The binder covers a broad patch on a head-tail connector protein from Xanthobacter autotrophicus, spanning helical surface, the N-terminal strand, several loops and the C-terminal tail. All structures here are computed, and every outcome comes from comparing predicted interfaces rather than from a measurement.

Target sequence: MRITGIVAPAPIVTVAEVKAWTRIDCADDDALVSSLIVAATQWLDAPSGWIGRALGVQTLEMTFGAECWRRGYLPLWYPPIRSVVGVHYRDADGIEQDLVDASWRLSGEAVVPEVGVSWPDVECRPDAARVVYQAGYDIVPEPIRLAIMMLVAQWYANREPVNIGNITSTLPFAVEALVQPFRILRV

Starting binder, with two helices: SKEILEQIEQMMMQQYEQMKEQVRRAKNDGGYDERDIAFDEEQLENFRDAFPRIMENLKEQFGQ

The start cannot be placed reliably on the target. Each candidate mutates the binder and is compared with the reference, meaning the best design so far.

## Candidate 1

With p.Ile8Leu + p.Ile54Val, the modelled interaction gets weaker. These conservative swaps, in the first and second helix respectively, leave the placement uncertain, so contacts offer no explanation.

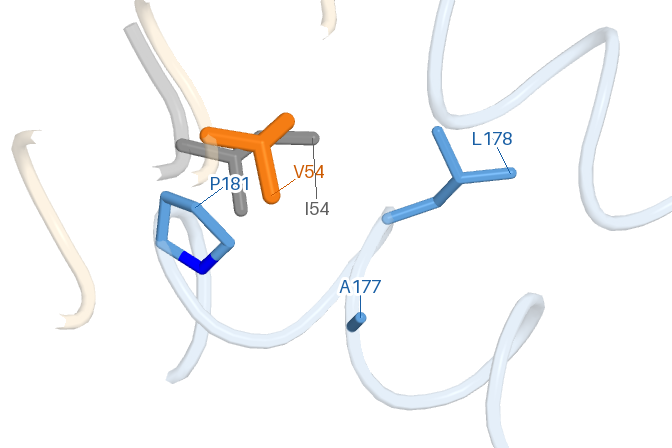
p.Ile54Val near target Ala177, Leu178 and Pro181, with the old binder overlaid on the new pose (old side chain gray, new orange, target blue). Each close-up shows one of several predicted models, with close polar atoms joined by dashes; the discussion ignores those that don't recur across predictions.

## Candidate 2

p.Ile37Phe + p.Gln43Asp is computed to be unfavorable. The second helix gains an aromatic ring and a negative charge, but no dependable binding mode emerges.

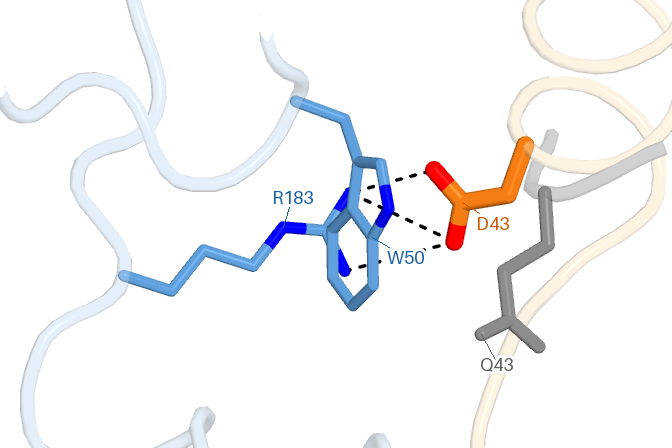
p.Gln43Asp near target Trp50 and Arg183, with the old binder overlaid on the new pose.

## Candidate 3

The binder carrying p.Glu3Arg + p.Gln15Met is predicted to bind more weakly. Its first helix has a reversed charge and a greasier side chain, and its position remains too doubtful to interpret.

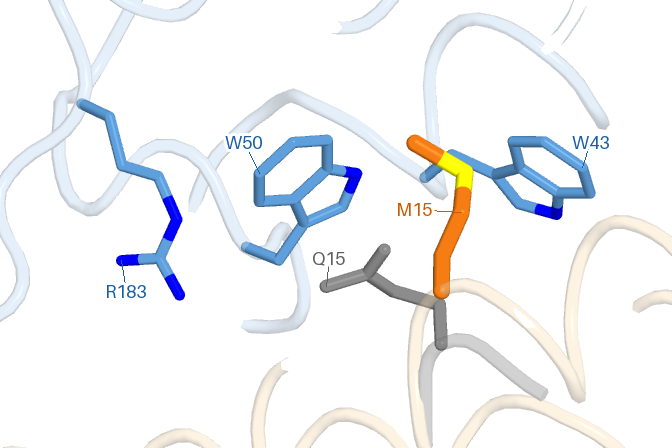
p.Gln15Met near target Trp43, Trp50 and Arg183.

## Candidate 4

p.Ala26Phe + p.Phe62Glu weakens the modelled interaction. A ring is added late in the first helix, and another gives way to an acid at the end of the second. Again there are no trustworthy contacts.

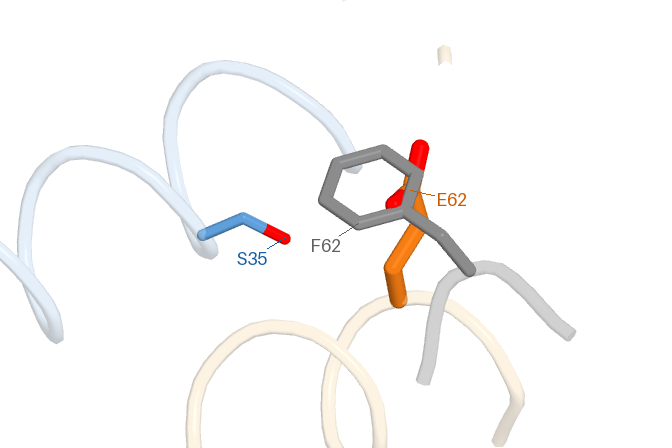
p.Phe62Glu near target Ser35, with the old binder overlaid on the new pose.

## Candidate 5

For p.Tyr32Phe + p.Ala38Asp, the computed effect is unfavorable. The connecting loop loses a hydroxyl and the second helix gains a charge. Docking is still unresolved, and the start remains the reference.

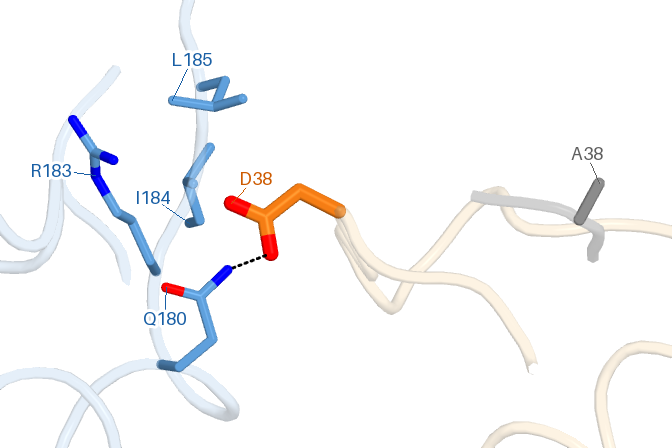
p.Ala38Asp near target Gln180, Arg183, Ile184 and Leu185, with the old binder overlaid on the new pose.

## Candidate 6

With p.Glu3Pro + p.Ala50Leu, the design is predicted to bind far more tightly. It now adopts a well-defined pose. Leu50, in the second helix, rests against target Gln42 and Ser48, plausibly filling space that alanine cannot. Pro3 only grazes target Ile164, though proline suits the start of a helix and may steady it. Either could be responsible, and both enter the reference.

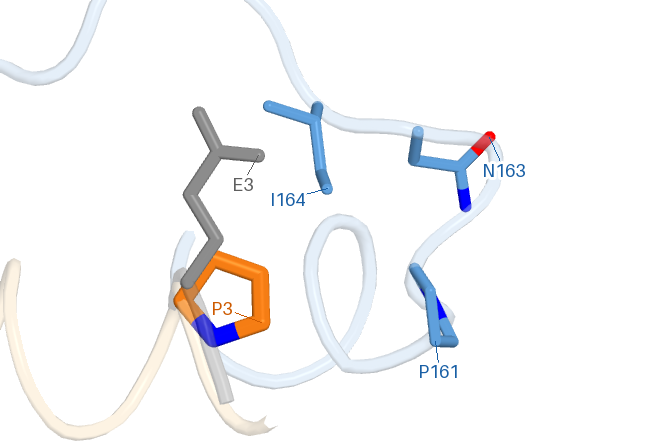
p.Glu3Pro near target Pro161, Asn163 and Ile164.

## Candidate 7

p.Asn46Ala + p.Phe47Leu makes the modelled interaction much weaker. In the second helix, Ala46 cannot reproduce the asparagine's hydrogen bond to the backbone of target Pro47. Leu47 meets target Ser48 instead of Trp43, giving up an aromatic pairing. Binder Glu42 also loses its bond to the backbone of target Ile3, so the damage appears to spread. The pair is dropped.

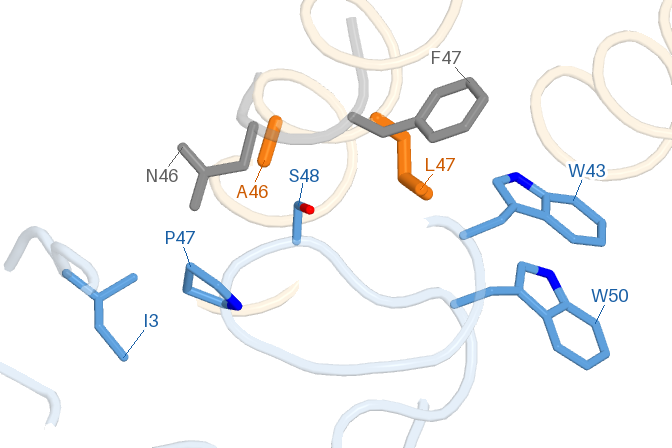
p.Asn46Ala + p.Phe47Leu near target Trp43, Pro47 and Ser48.

## Candidate 8

p.Gln10Lys + p.Gln14Phe is predicted to weaken binding. In the first helix, Gln10 lies against target Ser169, while Gln14 brushes Ser169 and Thr170. Neither replacement holds a lasting contact, and binder Met11 leaves target Leu171. This polar loop may accommodate glutamine more easily than a charge or a ring.

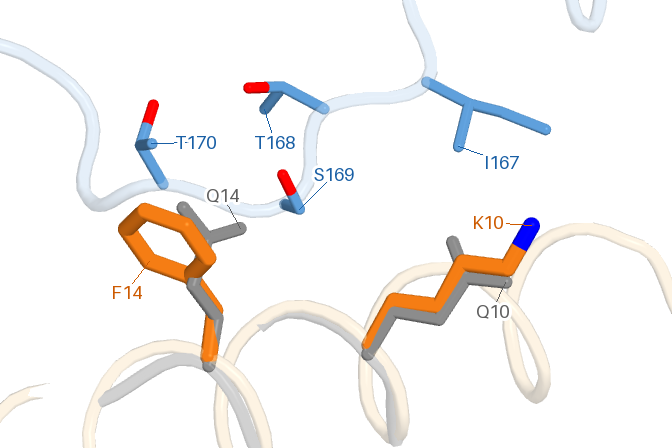
p.Gln10Lys + p.Gln14Phe beside target Ile167 through Thr170.

## Candidate 9

The computed effect of p.Gln14Thr + p.Gln43Phe is strongly unfavorable. Thr14 gains hydrogen bonds to target Ser169. Phe43 gives up the glutamine's bond to the backbone of target Gly49 and lies among Gly52, Trp77, Tyr78, Ile184 and Leu185. The pose moves, and the first helix loses contact with target Ala39, Asn158 and Pro172. The ring may be too bulky for the original arrangement.

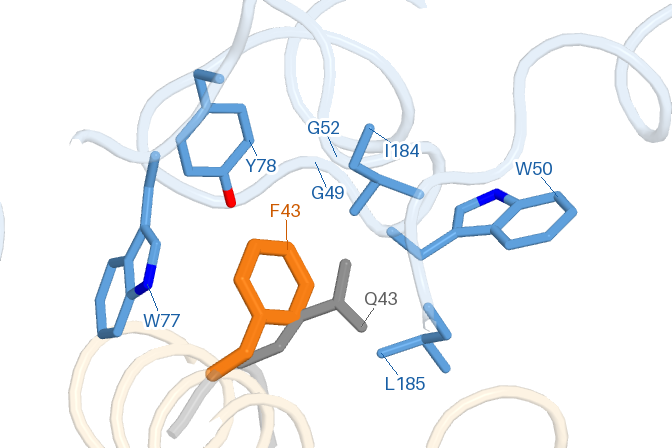
p.Gln43Phe near target Gly49, Trp77 and Tyr78, with the old binder overlaid on the new pose.

## Candidate 10

With p.Lys2His + p.Met11Gln, the modelled interaction gets stronger. At the binder's N-terminus, Lys2 has no stable partner, whereas His2 leans on target Arg159 and hydrogen bonds to its backbone. In the first helix, Met11 touches target Trp43 and the Ser169 to Pro172 stretch. Gln11 trades much of that packing for hydrogen bonds to target Gln154, Trp155 and the Thr170 backbone.

Binder Gln7 also gains bonds to target Asn158 and Thr168. Satisfying these polar groups plausibly outweighs the lost packing, although the mutations' shares are unknown. Both are carried forward.

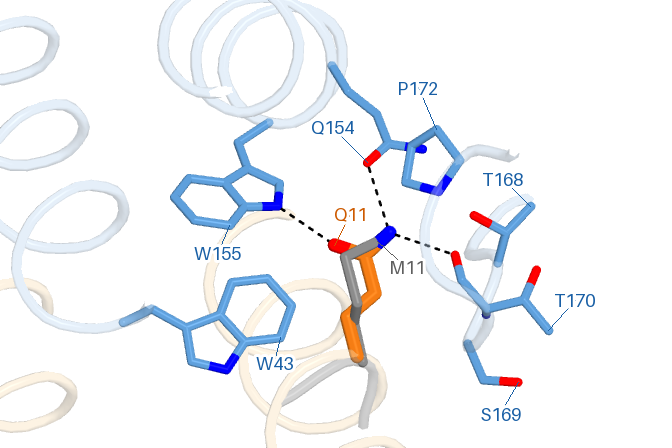
p.Met11Gln near target Gln154, Trp155 and Thr170.

## Candidate 11

Much weaker binding is predicted for p.Gln22Glu + p.Glu42Tyr. Position 22, in the first helix, exchanges a glancing contact with target Val187 for a salt bridge to Arg183. Tyr42, in the second, keeps the bond to the backbone of target Ile3 but cannot keep the salt bridge to Arg2. That lost charge pair is a plausible cost, as is binder Gln7's lost bond to target Thr168.

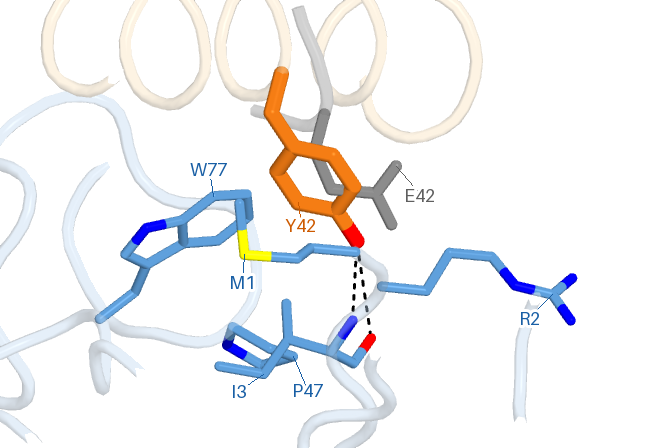
p.Glu42Tyr near target Arg2, Ile3 and Trp77.

## Candidate 12

p.Gln22Glu + p.Ala38Glu is also computed to be highly unfavorable. Glu22 again pairs with target Arg183, and position 38 in the second helix moves from skimming target Trp77 to touching Met1. Yet the bridge from binder Glu42 to target Arg2 disappears, along with the Gln7 bond to target Thr168. The new bridge apparently cannot make up for these.

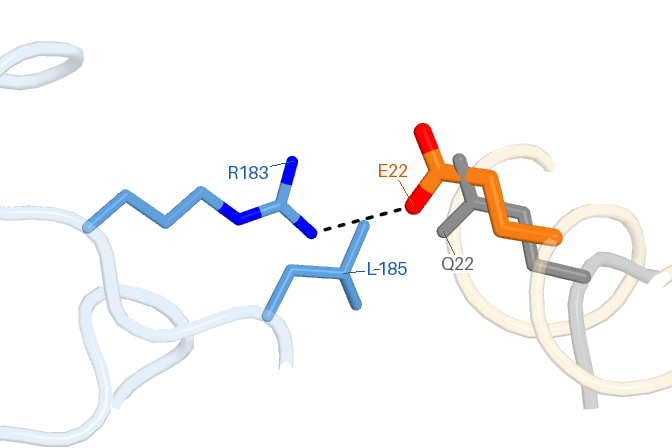
p.Gln22Glu near target Arg183 and Leu185.

## Candidate 13

The modelled interaction gets far weaker with p.Gln22Lys + p.Arg35Phe. Arg35, early in the second helix, lies along target Met1 and Tyr73 in the reference, but the mutant has no reliable placement. Lys22 might repel target Arg183, or Phe35 might fit poorly; contacts cannot settle it.

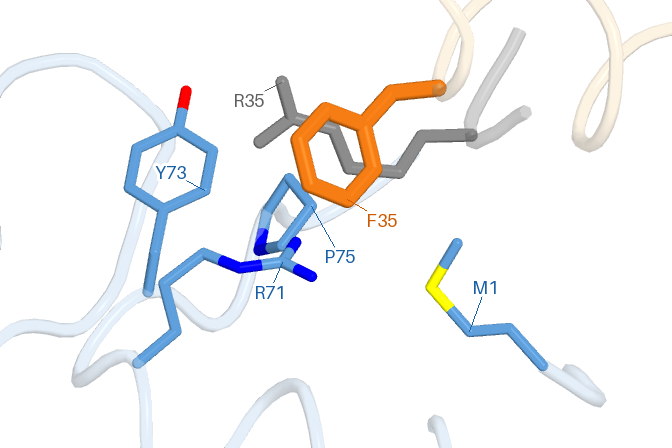
p.Arg35Phe near target Met1, Tyr73 and Pro75.

## Candidate 14

p.Gln43Ile + p.Phe62Leu is predicted to tighten binding. Ile43 replaces hydrogen bonds to target Gly49 and Tyr78 with nonpolar contact against Tyr78, while Leu62 preserves the contact with target Leu32. Binder Phe39 and Glu42 gain packing against target Gly52 and Ile3, respectively. A compact hydrophobe at 43 may seat the helix better than phenylalanine does, though neither mutation is tested alone. This becomes the reference.

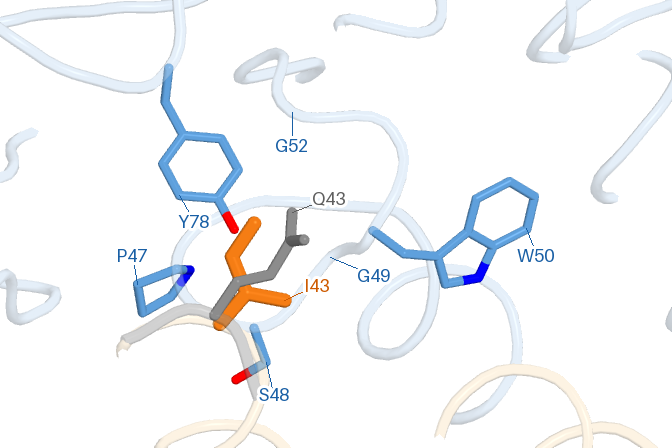
p.Gln43Ile near target Gly49, Trp50 and Tyr78.

## Candidate 15

With p.Ala26Met + p.Asp40His, the modelled interaction is essentially unchanged. Both positions, one in each helix, switch from target Val187 to Leu185, and His40 bonds to the Leu185 backbone. The target's tail seems to accept alternative contacts without rewarding them, so the reference is retained.

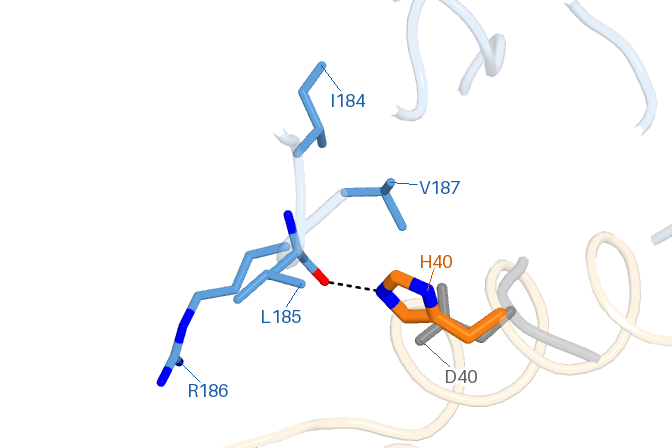
p.Asp40His beside target Ile184 through Val187.

## Candidate 16

p.Gln22Glu + p.Arg35Glu is computed to be unfavorable. Glu22 forms its bridge to target Arg183, while Glu35 keeps target Met1 but loses Tyr73. Arginine's long, positive side chain probably suits that aromatic ring better, although Glu22 could also contribute to the decline.

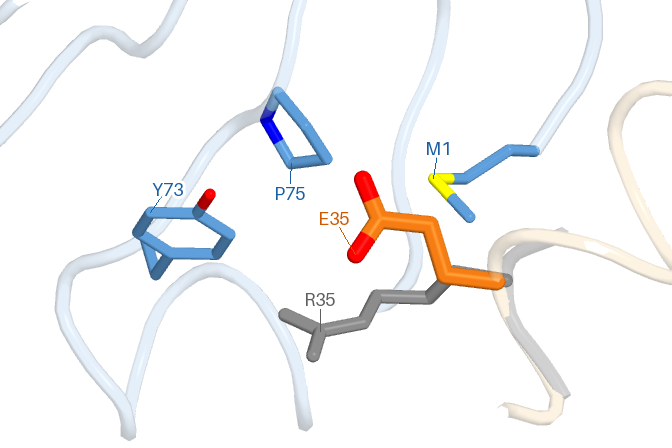
p.Arg35Glu near target Met1, Tyr73 and Pro75.

## Candidate 17

The p.Gln7Glu + p.Phe47Leu design is predicted to bind much more weakly. Glu7 bonds to target Gln154 but loses Ile167 and the bond to the Thr168 backbone, perhaps because a carboxylate cannot donate a hydrogen bond. Leu47 makes only faint contact with target Trp43, and binder Glu42 detaches from target Ile3.

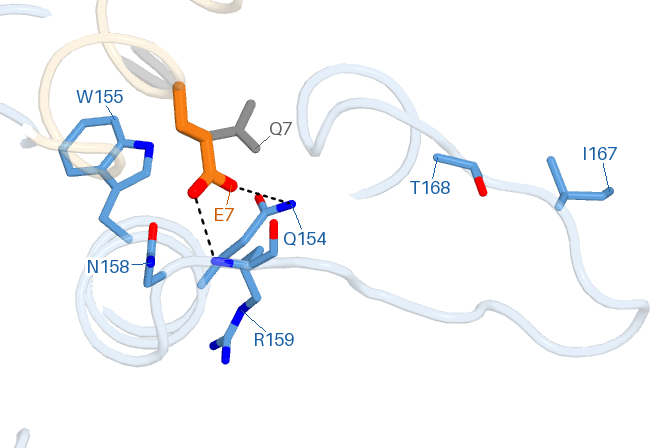
p.Gln7Glu near target Gln154, Trp155, Ile167 and Thr168.

## What the predictions favor

The best design is candidate 14, which has a confident modelled interface and is predicted to bind far more tightly than the start. It carries p.Lys2His + p.Glu3Pro + p.Met11Gln + p.Gln43Ile + p.Ala50Leu + p.Phe62Leu.

Final sequence: SHPILEQIEQQMMQQYEQMKEQVRRAKNDGGYDERDIAFDEEILENFRDLFPRIMENLKEQLGQ

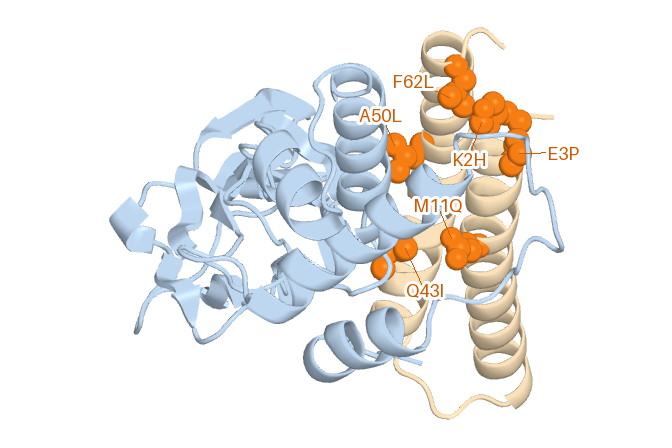
The final complex, with the target pale blue, the binder pale orange and side chains that differ from the start as orange spheres.

On the first helix, the predictions favor neutral hydrogen-bonding side chains. Glutamines at 7, 10, 11 and 14 engage target Gln154, Trp155 and the Ile167 to Thr170 loop. Near the N-terminus, His2 and Pro3 meet target Arg159 and Ile164.

On the second helix, they favor well-sized hydrophobes: Phe39 at target Trp77 and Tyr78, Ile43 at Tyr78, Phe47 at Trp43, Leu50 at Gln42 and Ser48, and Leu62 at Leu32. Alongside these, binder Glu42 pairs with target Arg2, binder Asn46 bonds to the target's Pro47 backbone, and binder Arg35 covers target Tyr73.

Because mutations come in pairs, individual blame is an inference. Still, the predictions argue against leucine at 47, a large ring at 43, charges at 7 or 10, and replacing Arg35 or Glu42. They also discourage a charge at 22: every Glu22 candidate gains a salt bridge to target Arg183, and every one is predicted to bind more weakly.